Designing a minibinder for a Thermococcus MCM C-terminal domain-containing protein

A site made of both strands and helices poses a mixed chemical problem. Backbone groups along the strands need hydrogen-bond partners in the right alignment, while the side chains around them present a patchwork of greasy and charged surfaces. Here a 63-residue minibinder faces such a site on the minichromosome maintenance protein MCM C-terminal domain-containing protein from Thermococcus.

The target sequence, possibly a single domain, is: MNDSYENITLILTGSEIGVLEEFLGFNDRYSPLYKREHEIVHLDRFSRGESMQYLMRGFHETGMDVPDEEIRDAVEVLDGIVGWLREYGWLRYRGRSHGAAIDEVFQRAKSDIIDELSRYSRRYLTIMMAVSEGYNAWSSLKAYLERAEGKRINDGSLNTALRNLIKYGYLEKHGDEYRITDPVIERALRHAR

The starting binder is: MTLIIFDNIIIVFPKRPLKLTEKEKEELAEVVEKAAEKGSKEDIKKAAREFLLYLVFFSSAKR

Folding the sequences together gives this model.
């Protein structure tokens, strides 16, 4: 029987490609996958036009007459992230109003990120909360965490947490500032509403 | 985040995990494989994005 990795189907949640490559061992000389050729195809978010097309087609196919202005608002708010667009379309199909569907997407995004990050560390969630509120540079973020945790925070420990959040795809670094990669999650964490 | 690995091709989806049924994953794999036979990385990307554009709202995947 063939022992090739050609037939491996791997589905990971909450991971970025850097974490996948480390997990699969592509850069580990002792891994069976070492030096194995592969192609990485990163699908970016939909453009505004693609997002409009997706929602309009979906509503047409389900026989729904959704006003164009609501579709444009959803497209603007959901930032071309197909998972959020699909969730919005599904909620509208299930009979939720535009505002209720948008609100529920934000509540699901908040619930999802809390569940995901609590599996790692409360510190990760605290970092994400701080960044969502504008405390996104090292010194302000460290101060925010020290206030939240009631103790001094080791610089190495904070650096490790930030690197991991970047590796997992929750944060990105722009110059000396950190930003939440998903604006739906950023908005969901910033306010309950 | 959803990753699909097929014949040394890794498709990386946007941040929120897109929940595909096993049938949808098989369909995407077929689209990617067909694009890969004659195409570049850009052709594969285009085919995968087109698959997503026609993805129906409701998932038949159950919890």

All structures and outcomes here are computed, with each substitution's effect inferred from a predicted complex rather than measured. Every trial modifies the current lead, the best design so far, and residues belong to the binder unless identified as the target's.

Trial 1 concerns N8V, V12L, Y54R and V56P: predicted binding improves. V12 pairs its backbone with target V41 and L43, whereas L12 pairs with target I11 and T13 and rests against target L10 and V41. Position 8 likewise switches its backbone partner from target E39 to T9. R54 only grazes target R57, and P56 keeps a backbone hydrogen bond to target R86. The new strand pairing may explain the gain, though no substitution is tested alone. All four carry forward.

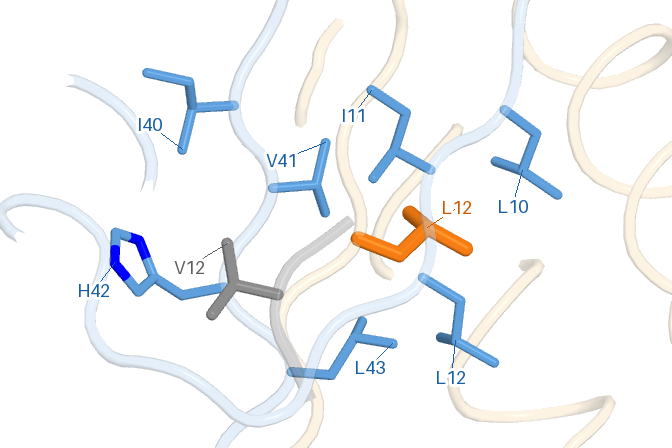
V12L near target L10, I11 and V41, with the old side chain gray, the new one orange and target residues blue. Only one of the repeated predictions is pictured each time, with dashes for its possible hydrogen bonds; the description keeps to bonds found in a majority of the models.

With L12A, F13I, E24A and L55I in trial 2, the binder is expected to bind worse. A12 returns to target V41 and L43, and I13 lacks the phenylalanine's contacts with target I17, L20 and H42. A24 cannot form the salt bridge to target R86, and I55 also stops leaning on that arginine. The current lead stays.

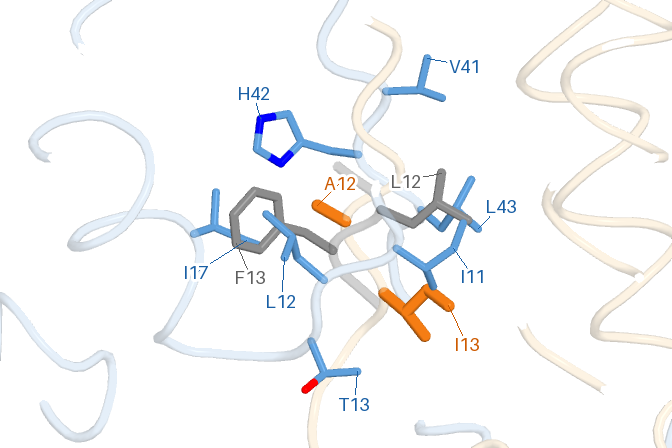
L12A and F13I beside target I11, I17, V41 and H42.

In trial 3, I5H, F57R and F58H are predicted to reduce affinity sharply compared with the current lead. F57 nestles among target Y54, L55, G58, F59 and G89, and F58 lies against target T62, W90 and Y93. Their replacements make only glancing contact, as does H5, suggesting that polar side chains suit this largely hydrophobic patch poorly.

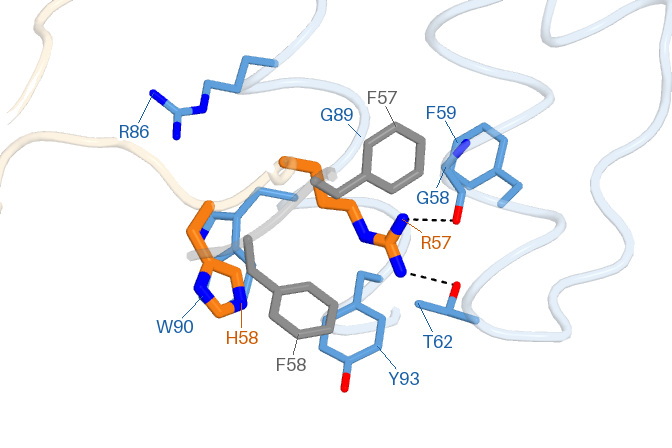
F57R and F58H with target F59, G89, W90 and Y93.

Trial 4 tests P14L, K19R, K25I and L55E: modelled binding worsens greatly. L14 adds backbone bonds, R19 gains a salt bridge to target D112, and position 25 remains marginal. However, E55 loses the leucine's contact with target R86 and its backbone bonds to target Y54 and R57. Releasing this loop may outweigh the additions.

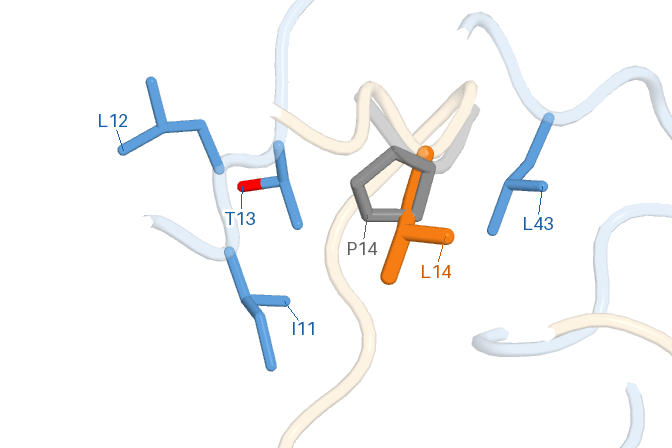
P14L near target L12, T13 and L43.

With I4L, I5Y, K41Y and F58W in trial 5, the binder is expected to bind about as well as before. W58 touches the same target residues as F58, so another large aromatic ring appears acceptable. Y41 still lies against target E39 and V41, while positions 4 and 5 make little or no contact. None is carried forward.

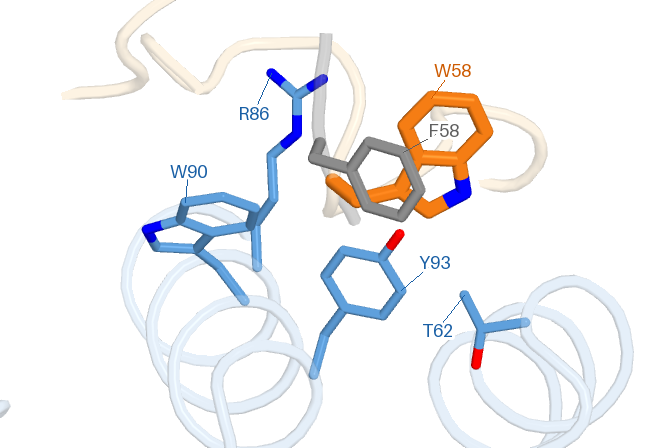
F58W beside target T62, W90 and Y93.

In trial 6, L3I, F13P, L18F and E24D are predicted to reduce affinity. Proline has no backbone amide hydrogen to donate, and P13 loses the strand pairing with target V41 and L43. D24, one carbon shorter than glutamate, scarcely reaches target R86, suggesting that charge alone is insufficient. F18 adds contact with target G83, and I3 stays off the interface.

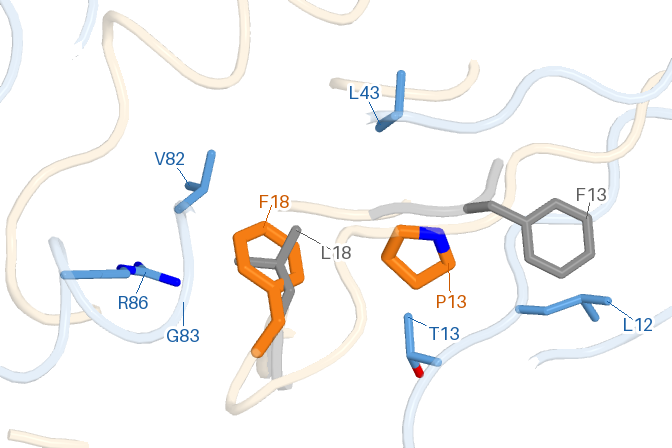
F13P and L18F near target L43, V82 and G83, with the old binder laid onto the new pose.

Trial 7 brings V8N, I9T and L12I: predicted binding improves. Locally, contacts mostly disappear. N8 loses the backbone bond to target T9, binder T9 has no lasting partner, and I12 retains only its pairing with target I11. The binder also shifts, bringing its first strand alongside target E39, V41 and L43. The gain may come from that rearrangement, in which each binder strand pairs with its own target strand. This design becomes the current lead.

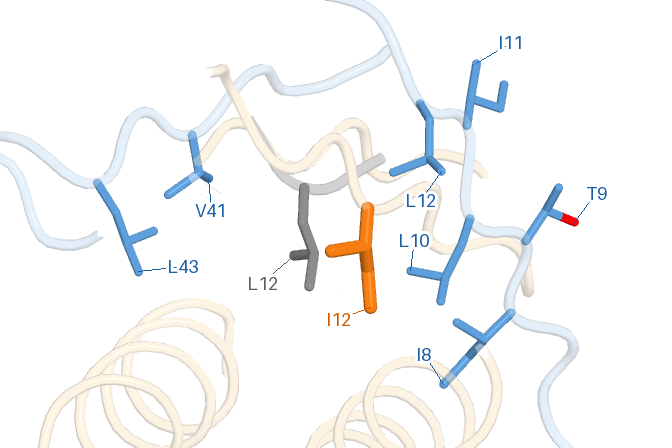
L12I beside target L10, I11 and V41.

With I10K, E24K and R49Y in trial 8, the binder is expected to bind far worse. K24 loses the salt bridge to target R86, whose charge it now shares. Y49 still hydrogen-bonds to target E50 but cannot replace the arginine's ionic attraction, and K10 gives up hydrophobic contact with target I8. Any of these losses could contribute.

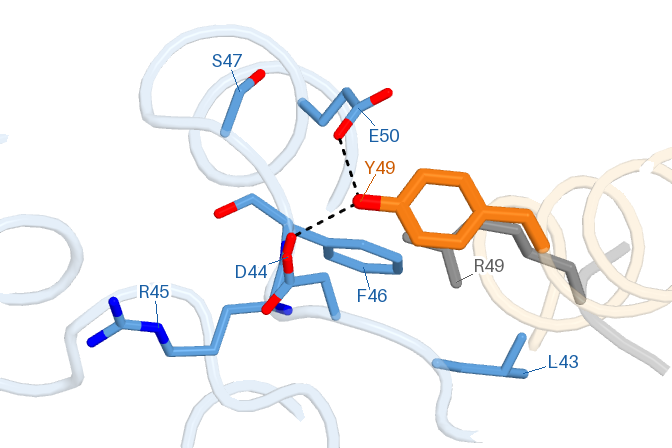
R49Y with target R45, F46 and E50.

In trial 9, L3P, F13P and F58A are predicted to cut affinity substantially. P3 loses the backbone pairing with target V41, P13 no longer reaches target L20, and A58 loses target Y93. The binder repositions and M1 leaves target L43, consistent with prolines disturbing both strands.

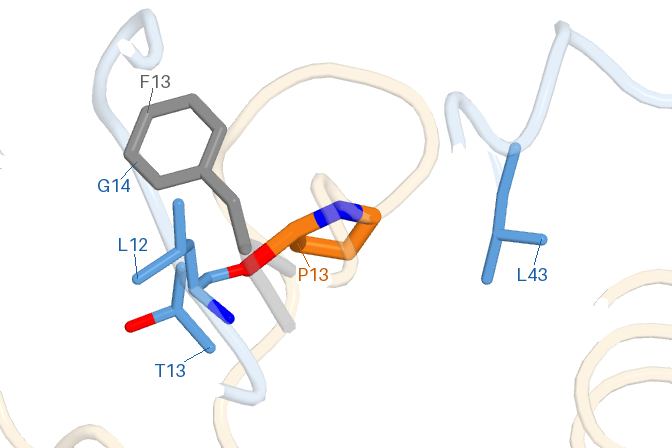
F13P near target L12 and T13, with the old binder laid onto the new pose.

Trial 10 concerns F13P, E33A and F57I: computed binding worsens greatly. P13 only brushes the target, and A33 loses contact with target I8. I57 stays in the helical patch but trades packing against target L55 and W90 for target T62, while gaining a backbone bond to target W90. A branched side chain may fill this space less well than a flat ring.

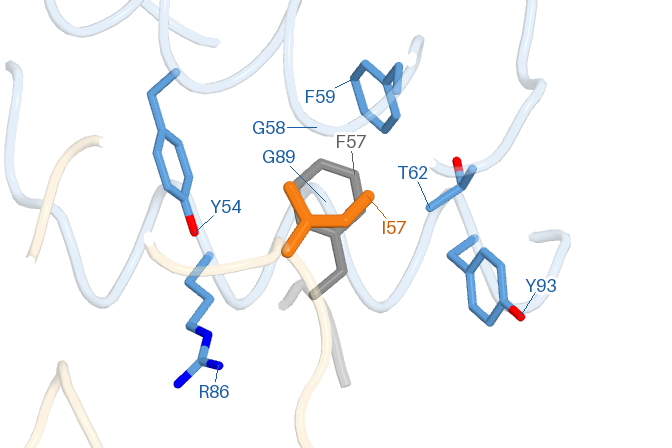
F57I among target Y54, F59, T62 and G89.

With I4T, R16T, P17V and E33H in trial 11, the binder is expected to bind worse. The more polar T4 leaves target I17, L20 and H38. T16 loses the arginine's salt bridge to target E116 and its hydrogen bonds to the backbone of target Y168 and G169. V17 keeps only target W84, H33 loses target I8, and the binder shifts, so the cause may be spread widely.

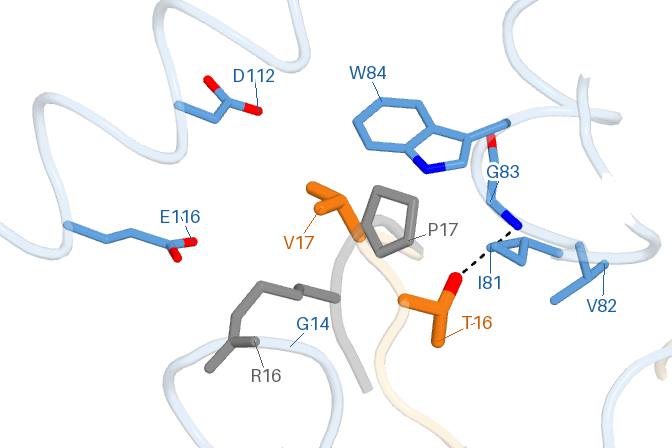
R16T and P17V near target G14, W84 and E116.

In trial 12, I5N, I12L and F57I are predicted to lower affinity steeply. N5 loses the backbone bond to target E39, and M1 leaves target L43 as the binder moves. I57 again misses target L55 and W90. L12 gains contacts, but apparently too little to compensate.

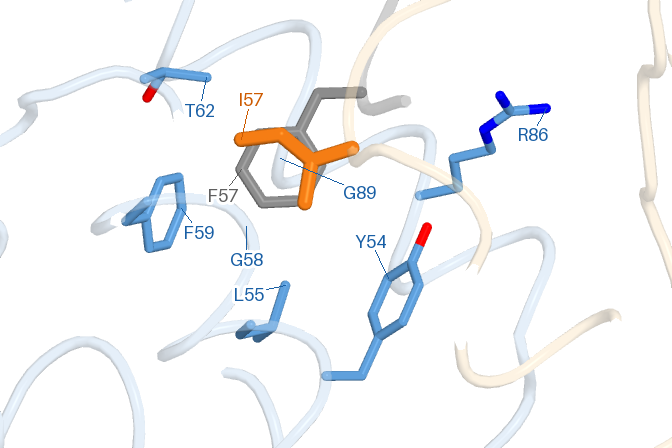
F57I beside target Y54, L55, F59 and T62.

Trial 13 tests R16M, E37A, F57W and F58L: modelled binding falls sharply. M16 exchanges the arginine's polar network for contact with target I81 and V82, while position 37 stays off the interface. W57 and L58 keep their predecessors' partners, and W57 even adds a hydrogen bond to target Y54. Losing R16 may matter, but the contacts do not fully explain so large a drop.

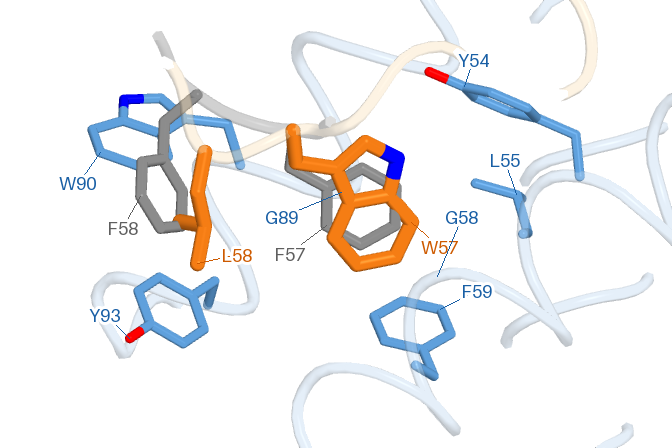
F57W and F58L with target Y54, W90 and Y93.

With F13P, K19R and F57I in trial 14, the binder is expected to bind much more weakly. P13 loses target T13 and L20, and I57 loses target L55 and W90. R19 keeps its positive charge but gives up the salt bridge to target D112 and sits near target R108, which may repel it.

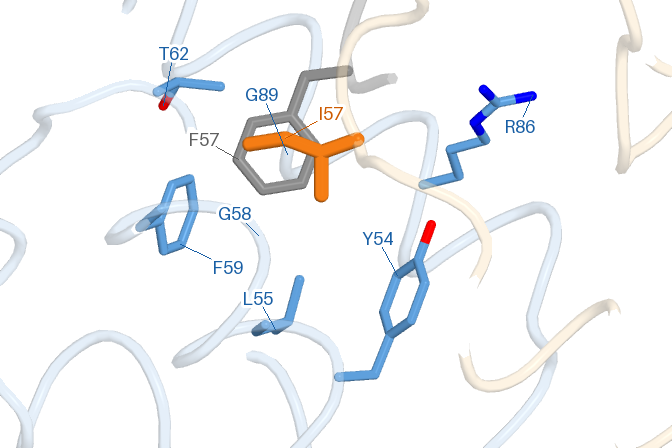
F57I near target L55, G58, T62 and G89.

In trial 15, L18E, K19M and K41E are predicted to reduce affinity. E18 forms a salt bridge with target R108 but also approaches the negative target D112. M19 takes over the leucine's contacts with target V82 and G83 and loses the lysine's salt bridge. E41 places another acid beside target E39, so repulsion plausibly contributes.

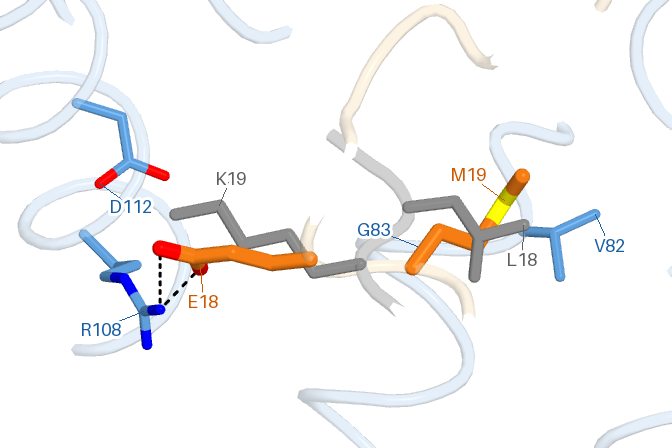
L18E and K19M with target V82, G83, R108 and D112.

Trial 16 brings I4Y, I12V and E37P: predicted binding worsens. Y4 exchanges target I17 for target F26 and I40, and V12 gains packing and backbone pairing, so the contacts offer no clear explanation. P37 has no stable target partner, but proline could strain the binder's first helix.

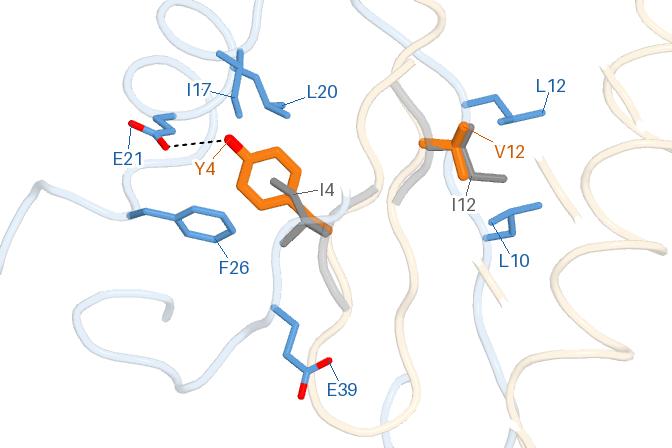
I4Y and I12V near target L10, L12, L20 and F26.

With L18Q, A36V, F57I and F58I in trial 17, the binder is expected to bind far worse. The polar Q18 only skims target V82 and G83, and V36 remains outside the interface. Both isoleucines still touch the helical patch, but I57 again lacks target L55 and W90. Hydrophobicity without the aromatic shape may not be enough.

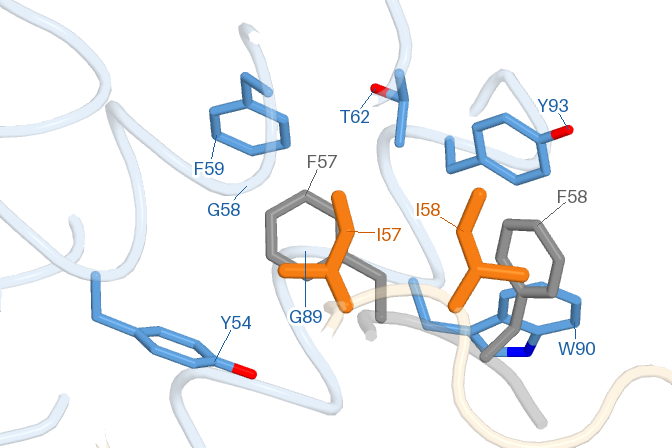
F57I and F58I beside target F59, T62, W90 and Y93.

In trial 18, I5G, F13L and E33Y are predicted to reduce affinity greatly. Flexible glycine tends to destabilize strands, and G5 loses the pairing with target E39 as the binder shifts and M1 leaves target L43. L13 contacts target I11 and L12 instead of target T13 and L20, while position 33 moves from target I8 to N7.

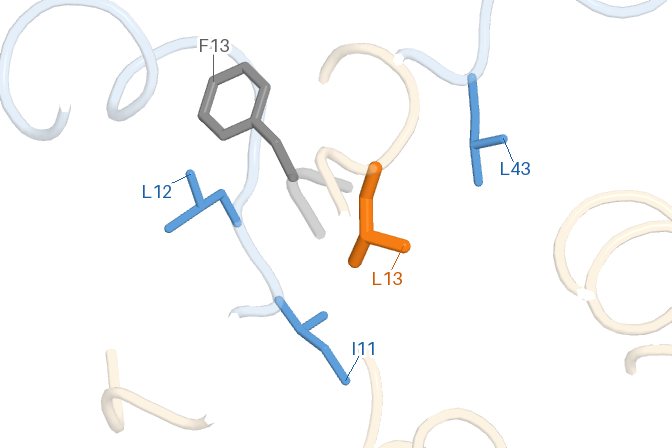
F13L near target I11, L12 and L43, with the old binder laid onto the new pose.

The best design overall comes from trial 7. It differs from the start by I9T, V12I, Y54R and V56P, with position 8 back at asparagine. It is predicted to bind far better than the starting binder, and its interface is modelled with confidence.

Its sequence is: MTLIIFDNTIIIFPKRPLKLTEKEKEELAEVVEKAAEKGSKEDIKKAAREFLLRLPFFSSAKR

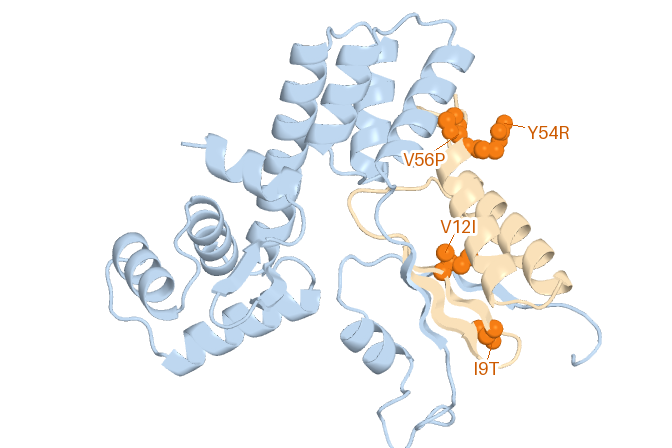
The whole final complex, with the target pale blue, the binder pale orange and side chains that differ from the start as orange spheres.

Because substitutions always come in groups, preferences at single positions remain inferences. The predictions favor two paired strands, with binder positions 1, 3 and 5 bonding to the backbone of target L43, V41 and E39, and positions 10 and 12 to target T9 and I11. Hydrophobic I4 and aromatic F13 cover the surface around target L20. On the helical side, the predictions favor phenylalanine at 57, phenylalanine or tryptophan at 58, and nonpolar residues at 17, 18 and 55.

Around these contacts they favor long, complementary charges: R16 for target E116, K19 for target D112, E24 for target R86 and R49 for target E50. They disfavor proline or glycine in the strands, like charges placed face to face, and polar or smaller replacements for the aromatic rings at 13, 57 and 58.